We start with a 70-residue minibinder, built from a helix and three strands, set against a phage tail collar domain-containing protein from Pseudomonadota.

The target: MKTALLAAAIATLAAPMPAYAGNDPFVGEIMLFSARYCPEDWVEADGRLLPIRGYDVLYTLLGNSYGGDGKTNFALPDLRKAIPAAATDQQKQLRYCIAMRGDYPRHP

The starting design: HHHHHRSPEERQRILAELLRIAQEIIRRIGGAELRHIRIQPLDPDGTLFLVRVYYIRDGREYYEEFRYRN

Folding the sequences together gives this model.
Amino acid sequence: MKTALLAAAIATLAAPMPAYAGNDPFVGEIMLFSARYCPEDWVEADGRLLPIRGYDVLYTLLGNSYGGDGKTNFALPDLRKAIPAAATDQQKQLRYCIAMRGDYPRHP
Amino acid sequence: HHHHHRSPEERQRILAELLRIAQEIIRRIGGAELRHIRIQPLDPDGTLFLVRVYYIRDGREYYEEFRYRN
Repeated sequence: MKTALLAAAIATLAAPMPAYAGNDPFVGEIMLFSARYCPEDWVEADGRLLPIRGYDVLYTLLGNSYGGDGKTNFALPDLRKAIPAAATDQQKQLRYCIAMRGDYPRHP
Repeated sequence: HHHHHRSPEERQRILAELLRIAQEIIRRIGGAELRHIRIQPLDPDGTLFLVRVYYIRDGREYYEEFRYRN
């Protein structure tokens, strides 16, 4: 008698969904972006400290979970080492960016 | 785990792991171009995450979604 161990893979069986159902980025959303700088309203996830004042919503999501004193500042995650190796092979400058604004992206 | 407090270094590793998984999903789909990745903790302690991986395939936009418990 064999015990069949079904690997409870974290395989989400959800079929691909039509995307862009009106959800512009949430604050704290992460994007892999191909440019020297993150776009407007995004900041590179490079571990830097940000003041809580002016970044209140992002701080509500991250807290000081990645560092900072949690009173006047907090740190972003540092994702520079998580960049895929294919990026370096393709001569692209990829970086992870974190959205600082989410609900109402500004478009000139 | 059984504590609600994670060090910043541990949170870094978890986040990097989520991004690695998301990129693997894109690779397995084939013919997909990554757009962006939404990572949201579902609990205050950051032990359960909802991850959406947005991509383009055949000129159409899709996302795949998974949950991750660390």

The binder's helix lies across the target, with P8 and R11 against target S65 and Y66, and L15 and L19 on a hydrophobic patch formed by target I30, P77, L79 and Y96. The binder's first strand pairs with a target strand through backbone hydrogen bonds between binder I37 and target I30. Its third strand runs along target M17 to Y20.

Everything here is computed rather than measured: the structures are models, and each verdict on binding is a prediction drawn from the modelled interface. Each trial mutates the best binder so far, which we call the template, and is compared with it.

## Trial 1: positions 61 and 65

We begin on the third strand, with E61->Y and E65->K. E61 pairs its backbone with target A19 and rests against target Y20, while E65 only grazes target T12.

Predicted binding is weaker, so the template stays. The variant cannot be placed reliably on the target, and we cannot tell whether the added ring, the charge reversal or both are responsible.

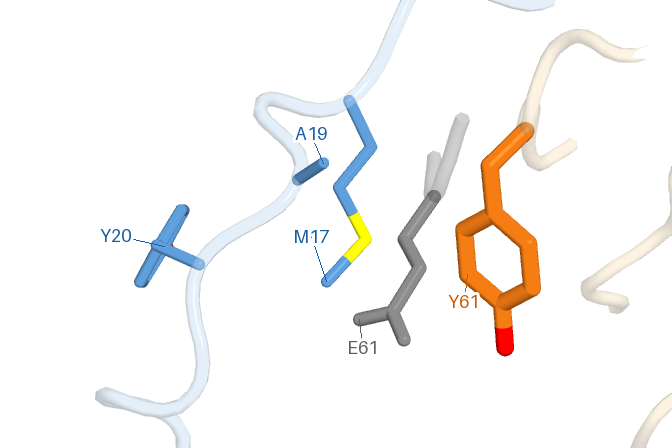
E61->Y beside target M17, A19 and Y20, with the old side chain gray, the new one orange and target residues blue. Each close-up shows one of several predicted models, with close polar atoms joined by dashes; the description keeps to bonds found in a majority of the models.

## Trial 2: positions 12, 38 and 65

Now take Q12->L, R38->T and E65->Y. On the helix, Q12 touches target P77 and hydrogen-bonds to the backbone of target D78. On the first strand, R38 contacts target F26 and forms a salt bridge with target E29. E65 brushes target T12.

This combination ranks lower and is dropped. Its position on the target is uncertain, but leucine cannot make glutamine's side-chain hydrogen bond and threonine cannot make a salt bridge, so either loss could contribute.

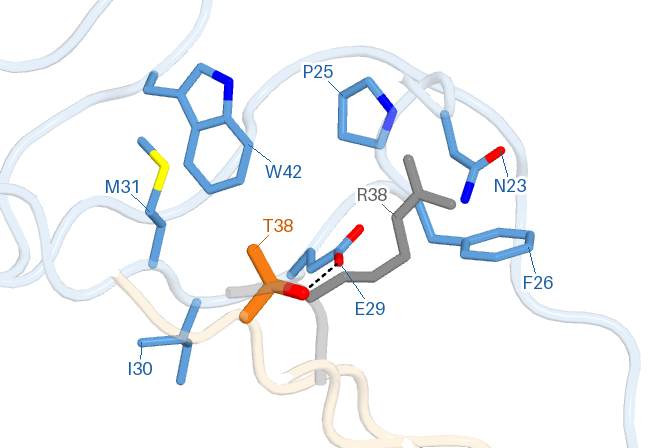
R38->T near target F26, E29 and M31.

## Trial 3: positions 8 and 19

P8->Y and L19->T both alter the helix. P8 sits against target S65 and Y66, and L19 against target L79 and Y96.

The result is a poorer predicted binder with no dependable placement, and we keep the template. A polar threonine may suit the hydrophobic patch badly, though its effect cannot be separated from the tyrosine's.

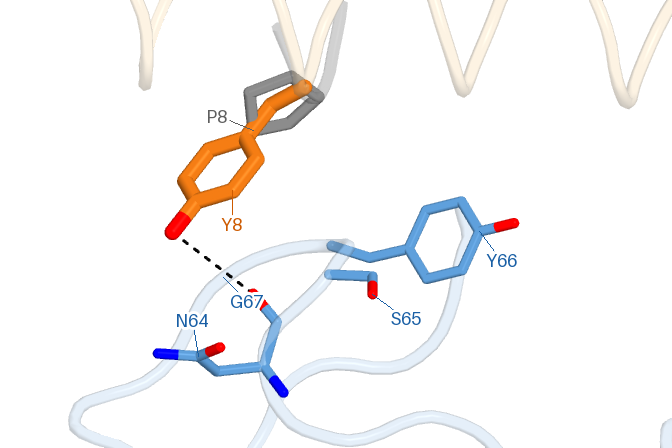
P8->Y beside target N64, S65, Y66 and G67.

## Trial 4: position 61

E61->L changes just the strand residue that pairs with target A19 and leans on target Y20.

Predicted binding is about the same, and the mutation is not adopted. Backbone pairing needs no particular side chain, which may explain the tolerance, but the variant's placement is too uncertain to confirm that the pairing survives.

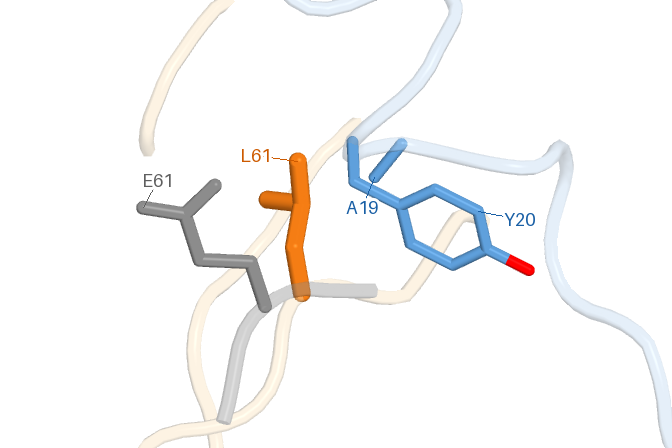
E61->L next to target A19 and Y20.

## Trial 5: positions 12 and 40

Here we have Q12->N and Q40->R. Q12 lies against target P77 and D78, bonding to the latter's backbone. Q40, on the first strand, has no lasting contact with the target.

The pair is predicted to boost binding, and it becomes the template. N12 keeps the bond to D78 and now touches target Y66. R40 forms a salt bridge with target E29, lies against target F26 and hydrogen-bonds to the backbone of target D24.

The binder also repositions. Its I37 now pairs with target L32 and its I39 with target I30, while its L34 moves from target L32 to P84. Binder Q23 and H36 lose their hydrogen bonds to target Y96 and E29, respectively. Arginine's reach and charge plausibly suit the acidic E29, but neither mutation is tested alone.

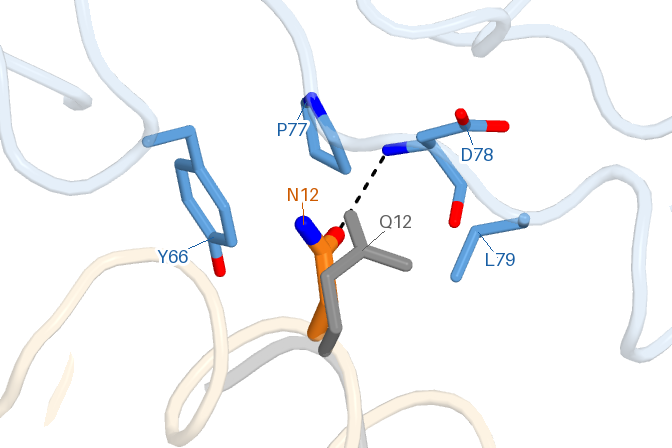
Q12->N among target Y66, P77, D78 and L79.

## Trial 6: position 33

E33->R reverses a charge on the first strand, where the glutamate rests against target T88.

This variant ranks lower and is set aside. R33 finds no stable partner, although binder H36 gains contact with target M31. Losing the touch on T88 may matter, but the contacts offer little more explanation.

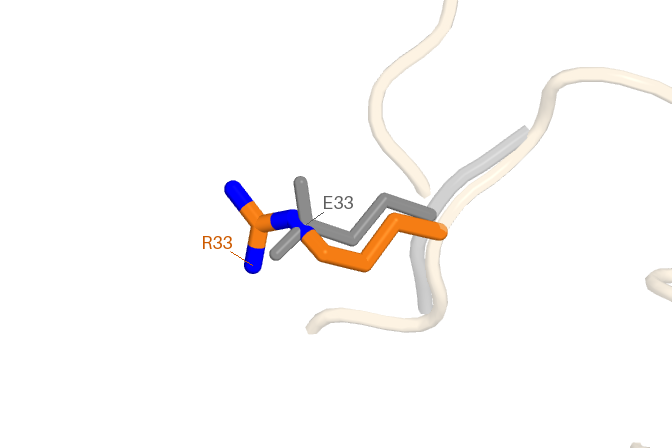
E33->R, with the old binder laid onto the new pose and no target residue near enough to draw.

## Trial 7: position 44

In the loop after the first strand, we try P44->D. The proline nestles against target Y104, R106 and H107.

The variant is expected to be a weaker binder, so proline stays. No trustworthy arrangement emerges. Proline offers a nonpolar ring and stiffens the loop, and aspartate probably gives up both benefits, even with a target arginine nearby.

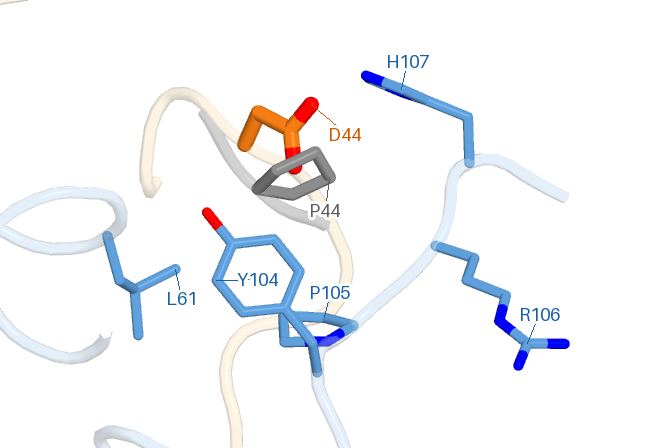
P44->D near target Y104, P105, R106 and H107, with the variant laid onto the earlier design's pose.

## Trial 8: positions 37 and 42

Next come I37->M and L42->Y. I37 meets target L32 through both backbone pairing and side-chain contact. L42, in the loop, lightly touches target P105 and R106.

Predicted binding is weaker, and neither is kept. Y42 reaches target P108, but M37 only skims target I30 as the binder moves. The pairing of binder I39 with target I30 disappears, as does the bond from binder R40 to target D24. That loosening along the strand probably outweighs the new contacts, whichever mutation causes it.

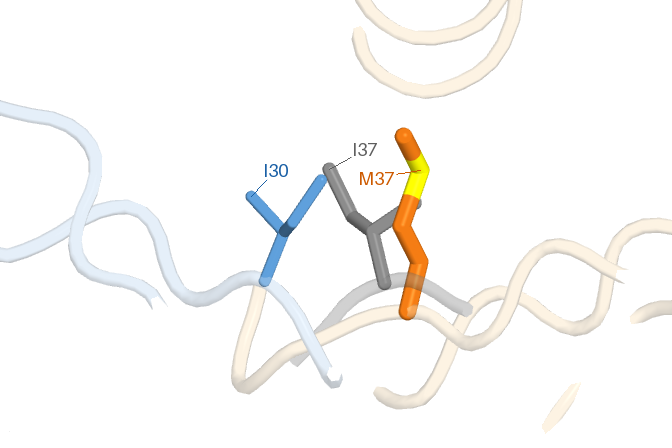
I37->M beside target I30, with the old binder laid onto the new pose.

## Trial 9: position 37

I37->V shortens the side chain that lies against target L32 by one carbon.

It ranks lower, with no reliable docking, and the template stands. Valine is branched like isoleucine and suits strands well, so the likelier cost is incomplete filling of the hydrophobic space.

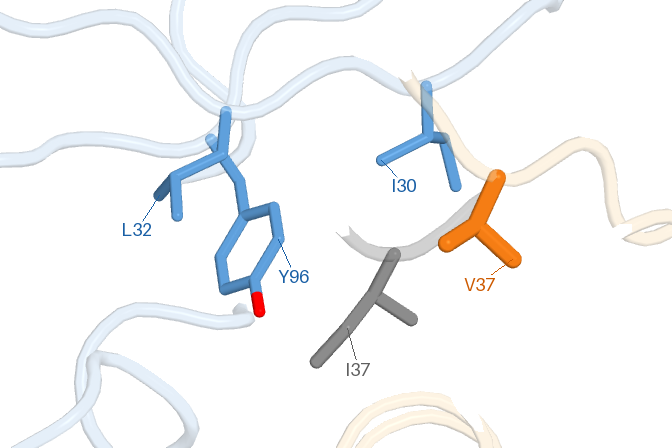
I37->V among target I30, L32 and Y96.

## Trial 10: position 38

Consider R38->P. In this template, the arginine forms a salt bridge with target E29 and lies along target M31.

Predicted binding is much weaker, and we discard the mutation. The model cannot settle on a placement. Proline removes the positive charge and also lacks the backbone NH used in strand pairing, so it probably harms both the salt bridge and the strand.

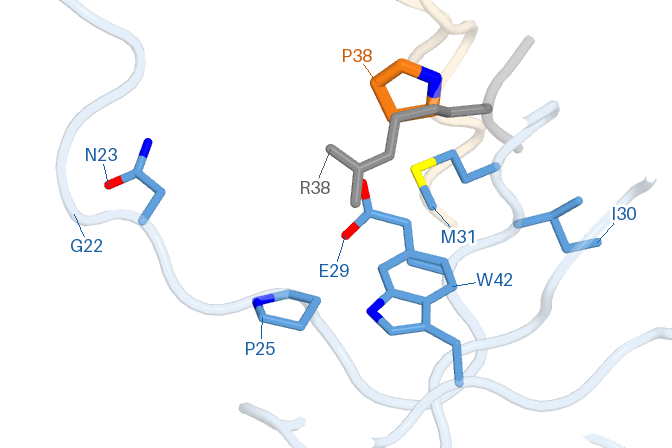
R38->P near target E29, I30 and M31.

## Trial 11: positions 19, 38 and 39

This trial combines L19->S, R38->M and I39->L. L19 contacts target L79, A82 and Y96. R38 engages target E29 and M31, and I39 pairs with the backbone of target I30.

We get a far poorer predicted binder, without a credible placement, and the template holds. Serine brings a hydroxyl to a hydrophobic patch, methionine removes a charge, and leucine favors strands less than isoleucine does. Any of these could contribute.

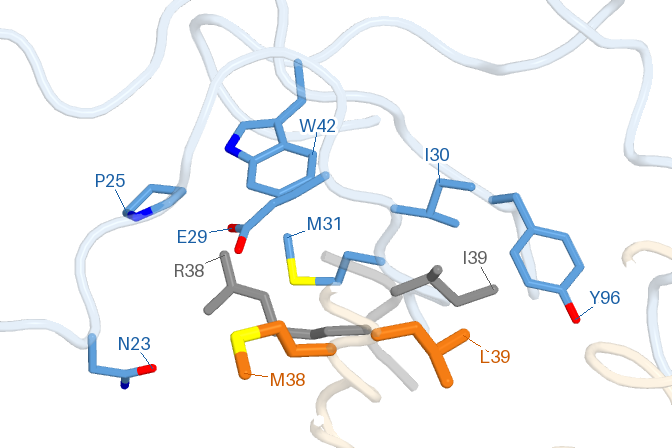
R38->M and I39->L near target E29, I30, M31 and Y96.

## Trial 12: position 11

R11->K changes a helix residue that lies against target S65 and Y66.

The variant ranks far lower and cannot be positioned with confidence, so arginine stays. Since lysine is also positive, charge alone is apparently not enough. Arginine's flat guanidinium group may fit against this tyrosine-bearing loop in a way that lysine's tip cannot.

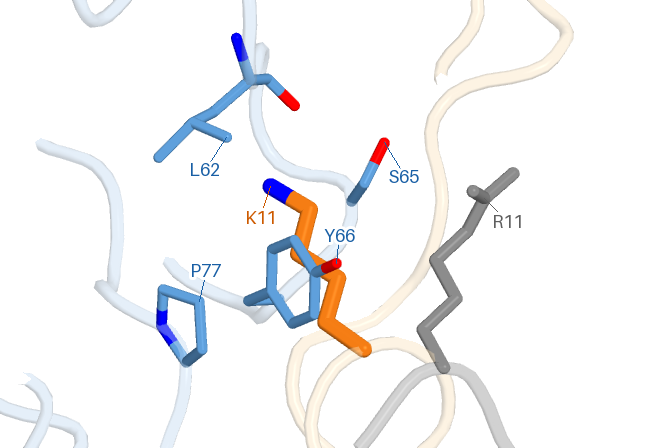
R11->K near target L62, S65, Y66 and P77, with the variant laid onto the earlier design's pose.

## Trial 13: position 43

D43->N removes a negative charge from the loop, where the aspartate makes only glancing contact with target L61, P105 and R106.

Predicted binding is stronger, and this is our new template. N43 keeps those light touches and adds target H107. Elsewhere, binder R52 gains contact with target Y20, while binder E61 loses contact with target A19. These small changes do not clearly explain the gain.

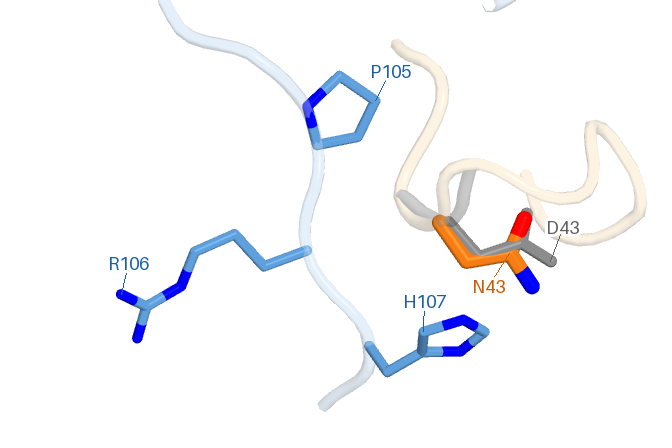
D43->N beside target P105, R106 and H107.

## Trial 14: positions 37, 40 and 54

Now we make I37->E, R40->K and Y54->R. I37 pairs with target L32. R40 contacts target Y20 and F26, bonds to the backbone of target D24 and forms a salt bridge with target E29. Y54, on the second strand, grazes target A21.

Together they are predicted to diminish binding sharply, and none is retained. With no firm placement, we can only suspect the charge introduced at a hydrophobic site, or lysine's more limited hydrogen bonding.

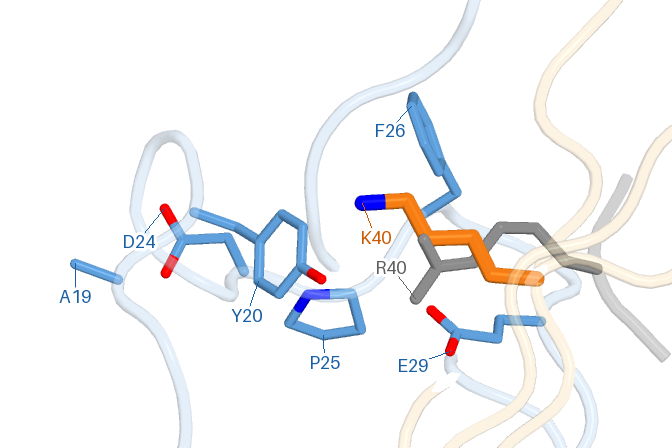
R40->K near target Y20, D24, F26 and E29.

## Trial 15: positions 8, 19 and 46

The mutations here are P8->R, L19->A and G46->L. P8 touches target S65 and Y66, and L19 touches target L79, A82 and Y96. G46, in the loop, has no consistent partner.

This design is expected to be a much stronger binder, and it takes over as the template. R8 lies against target Y66, A19 retains target Y96, and L46 reaches target L61 and L62. As the binder resettles, its H36 and P44 gain contact with target Y20 and P105, respectively. Binder N12, L15 and R52 lose their respective contacts with target Y66, L79 and Y20.

Leucine against leucines is an appealing explanation. Alanine may also let the helix settle differently while staying nonpolar, unlike the threonine and serine tried there. Still, the credit belongs to the whole set.

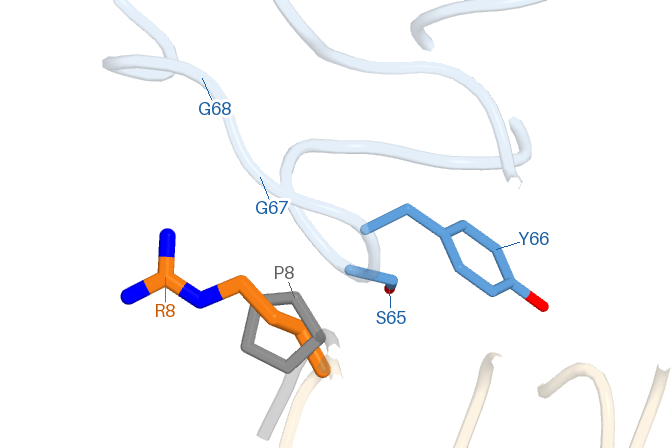
P8->R beside target S65, Y66, G67 and G68.

## Trial 16: positions 37, 46 and 61

We turn to I37->F, L46->S and E61->Y. I37 still pairs with target L32, L46 lies on target L61 and L62, and E61 now touches target P18.

The variant ranks far lower and lacks a convincing placement, so the template is unchanged. Phenylalanine may crowd the strand junction, and serine gives up hydrophobic surface, but their effects cannot be told apart from the tyrosine's.

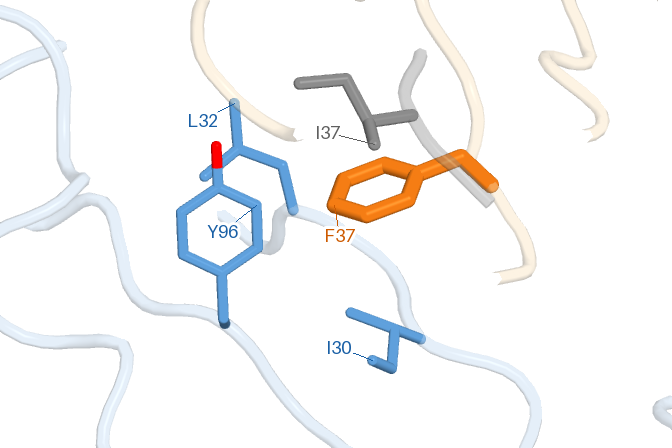
I37->F among target I30, L32 and Y96.

## Trial 17: position 13

R13->E reverses a charge on the helix, at a residue with no regular target contact.

Predicted binding is essentially unchanged, and R13 stays. E13 does form a salt bridge with target K81. Such a pair may gain little when both charges are already well served by water.

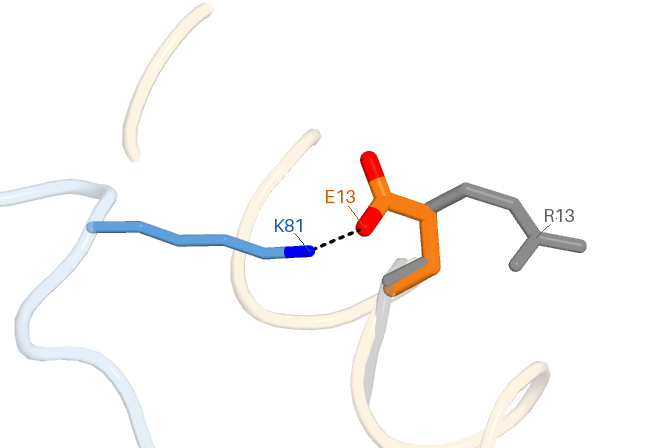
E13, from R13->E, beside target K81.

## Trial 18: position 16

A16->I enlarges a helix residue that just brushes target L79 and A82.

This is a better predicted binder, and it becomes the template. I16 sits against target A82, binder L15 regains target L79, and binder R20 hydrogen-bonds to the backbone of target K81. The larger nonpolar side chain probably fills spare room and steadies the helix against the target.

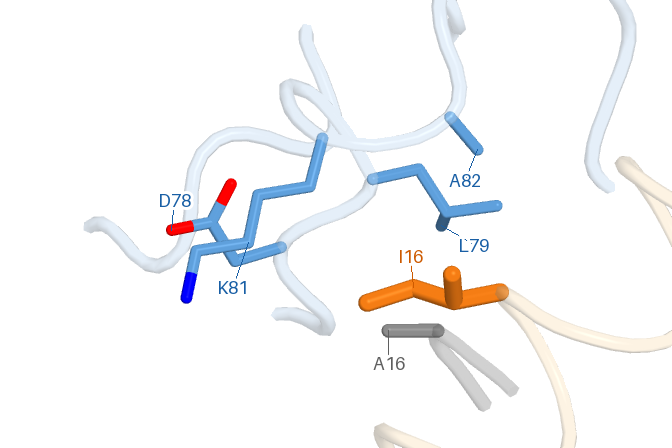
A16->I among target D78, L79, K81 and A82.

## Trial 19: position 69

R69->H falls on the third strand, where the arginine has no persistent contact with the target.

The variant ranks about level, and we keep the template. H69 finds no partner either, as we might expect for a position outside the interface.

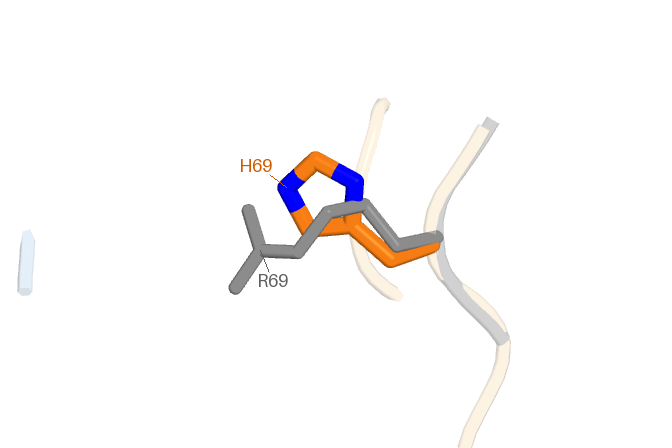
R69->H, with no target residue near enough to draw.

## What this target wants

The best design overall is the template from trial 18, carrying P8->R, Q12->N, A16->I, L19->A, Q40->R, D43->N and G46->L. It ranks far higher than the starting design, and its interface is modelled with confidence.

Its sequence: HHHHHRSREERNRILIELARIAQEIIRRIGGAELRHIRIRPLNPDLTLFLVRVYYIRDGREYYEEFRYRN

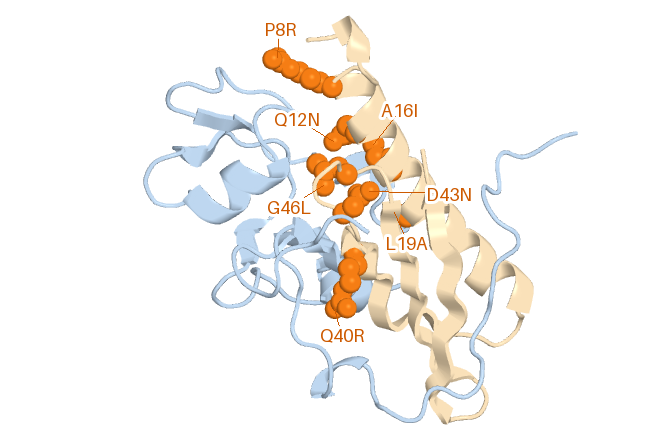
The final complex, with the target pale blue, the binder pale orange and side chains that differ from the start as orange spheres.

The predictions favor a binder whose first strand pairs with the target's, with binder I37 opposite target L32 and binder I39 opposite target I30. Position 37 seems to need isoleucine's size and shape: every variant replacing it ranks lower, though only valine is tested alone. Arginines at binder positions 38 and 40 complement target E29.

On the binder's helix, the predictions favor arginine at 11 against target S65 and Y66, and a hydrogen-bonding amide at 12 for the backbone of target D78. Nonpolar L15, I16 and A19 cover target L79, A82 and Y96. In the binder's loop, they favor neutral asparagine at 43, proline at 44 against target R106 and H107, and leucine at 46 against target L61 and L62. Support for N12, A19, R40 and L46, as for R8 beside target Y66, comes only from combined mutations.

They argue against proline at binder position 38, lysine at 11, arginine at 33 and aspartate at 44, and more tentatively against polar side chains at 19, 37 and 46. An extra salt bridge to target K81 brings no predicted gain, whereas filling out the hydrophobic contact next door, at target A82, does.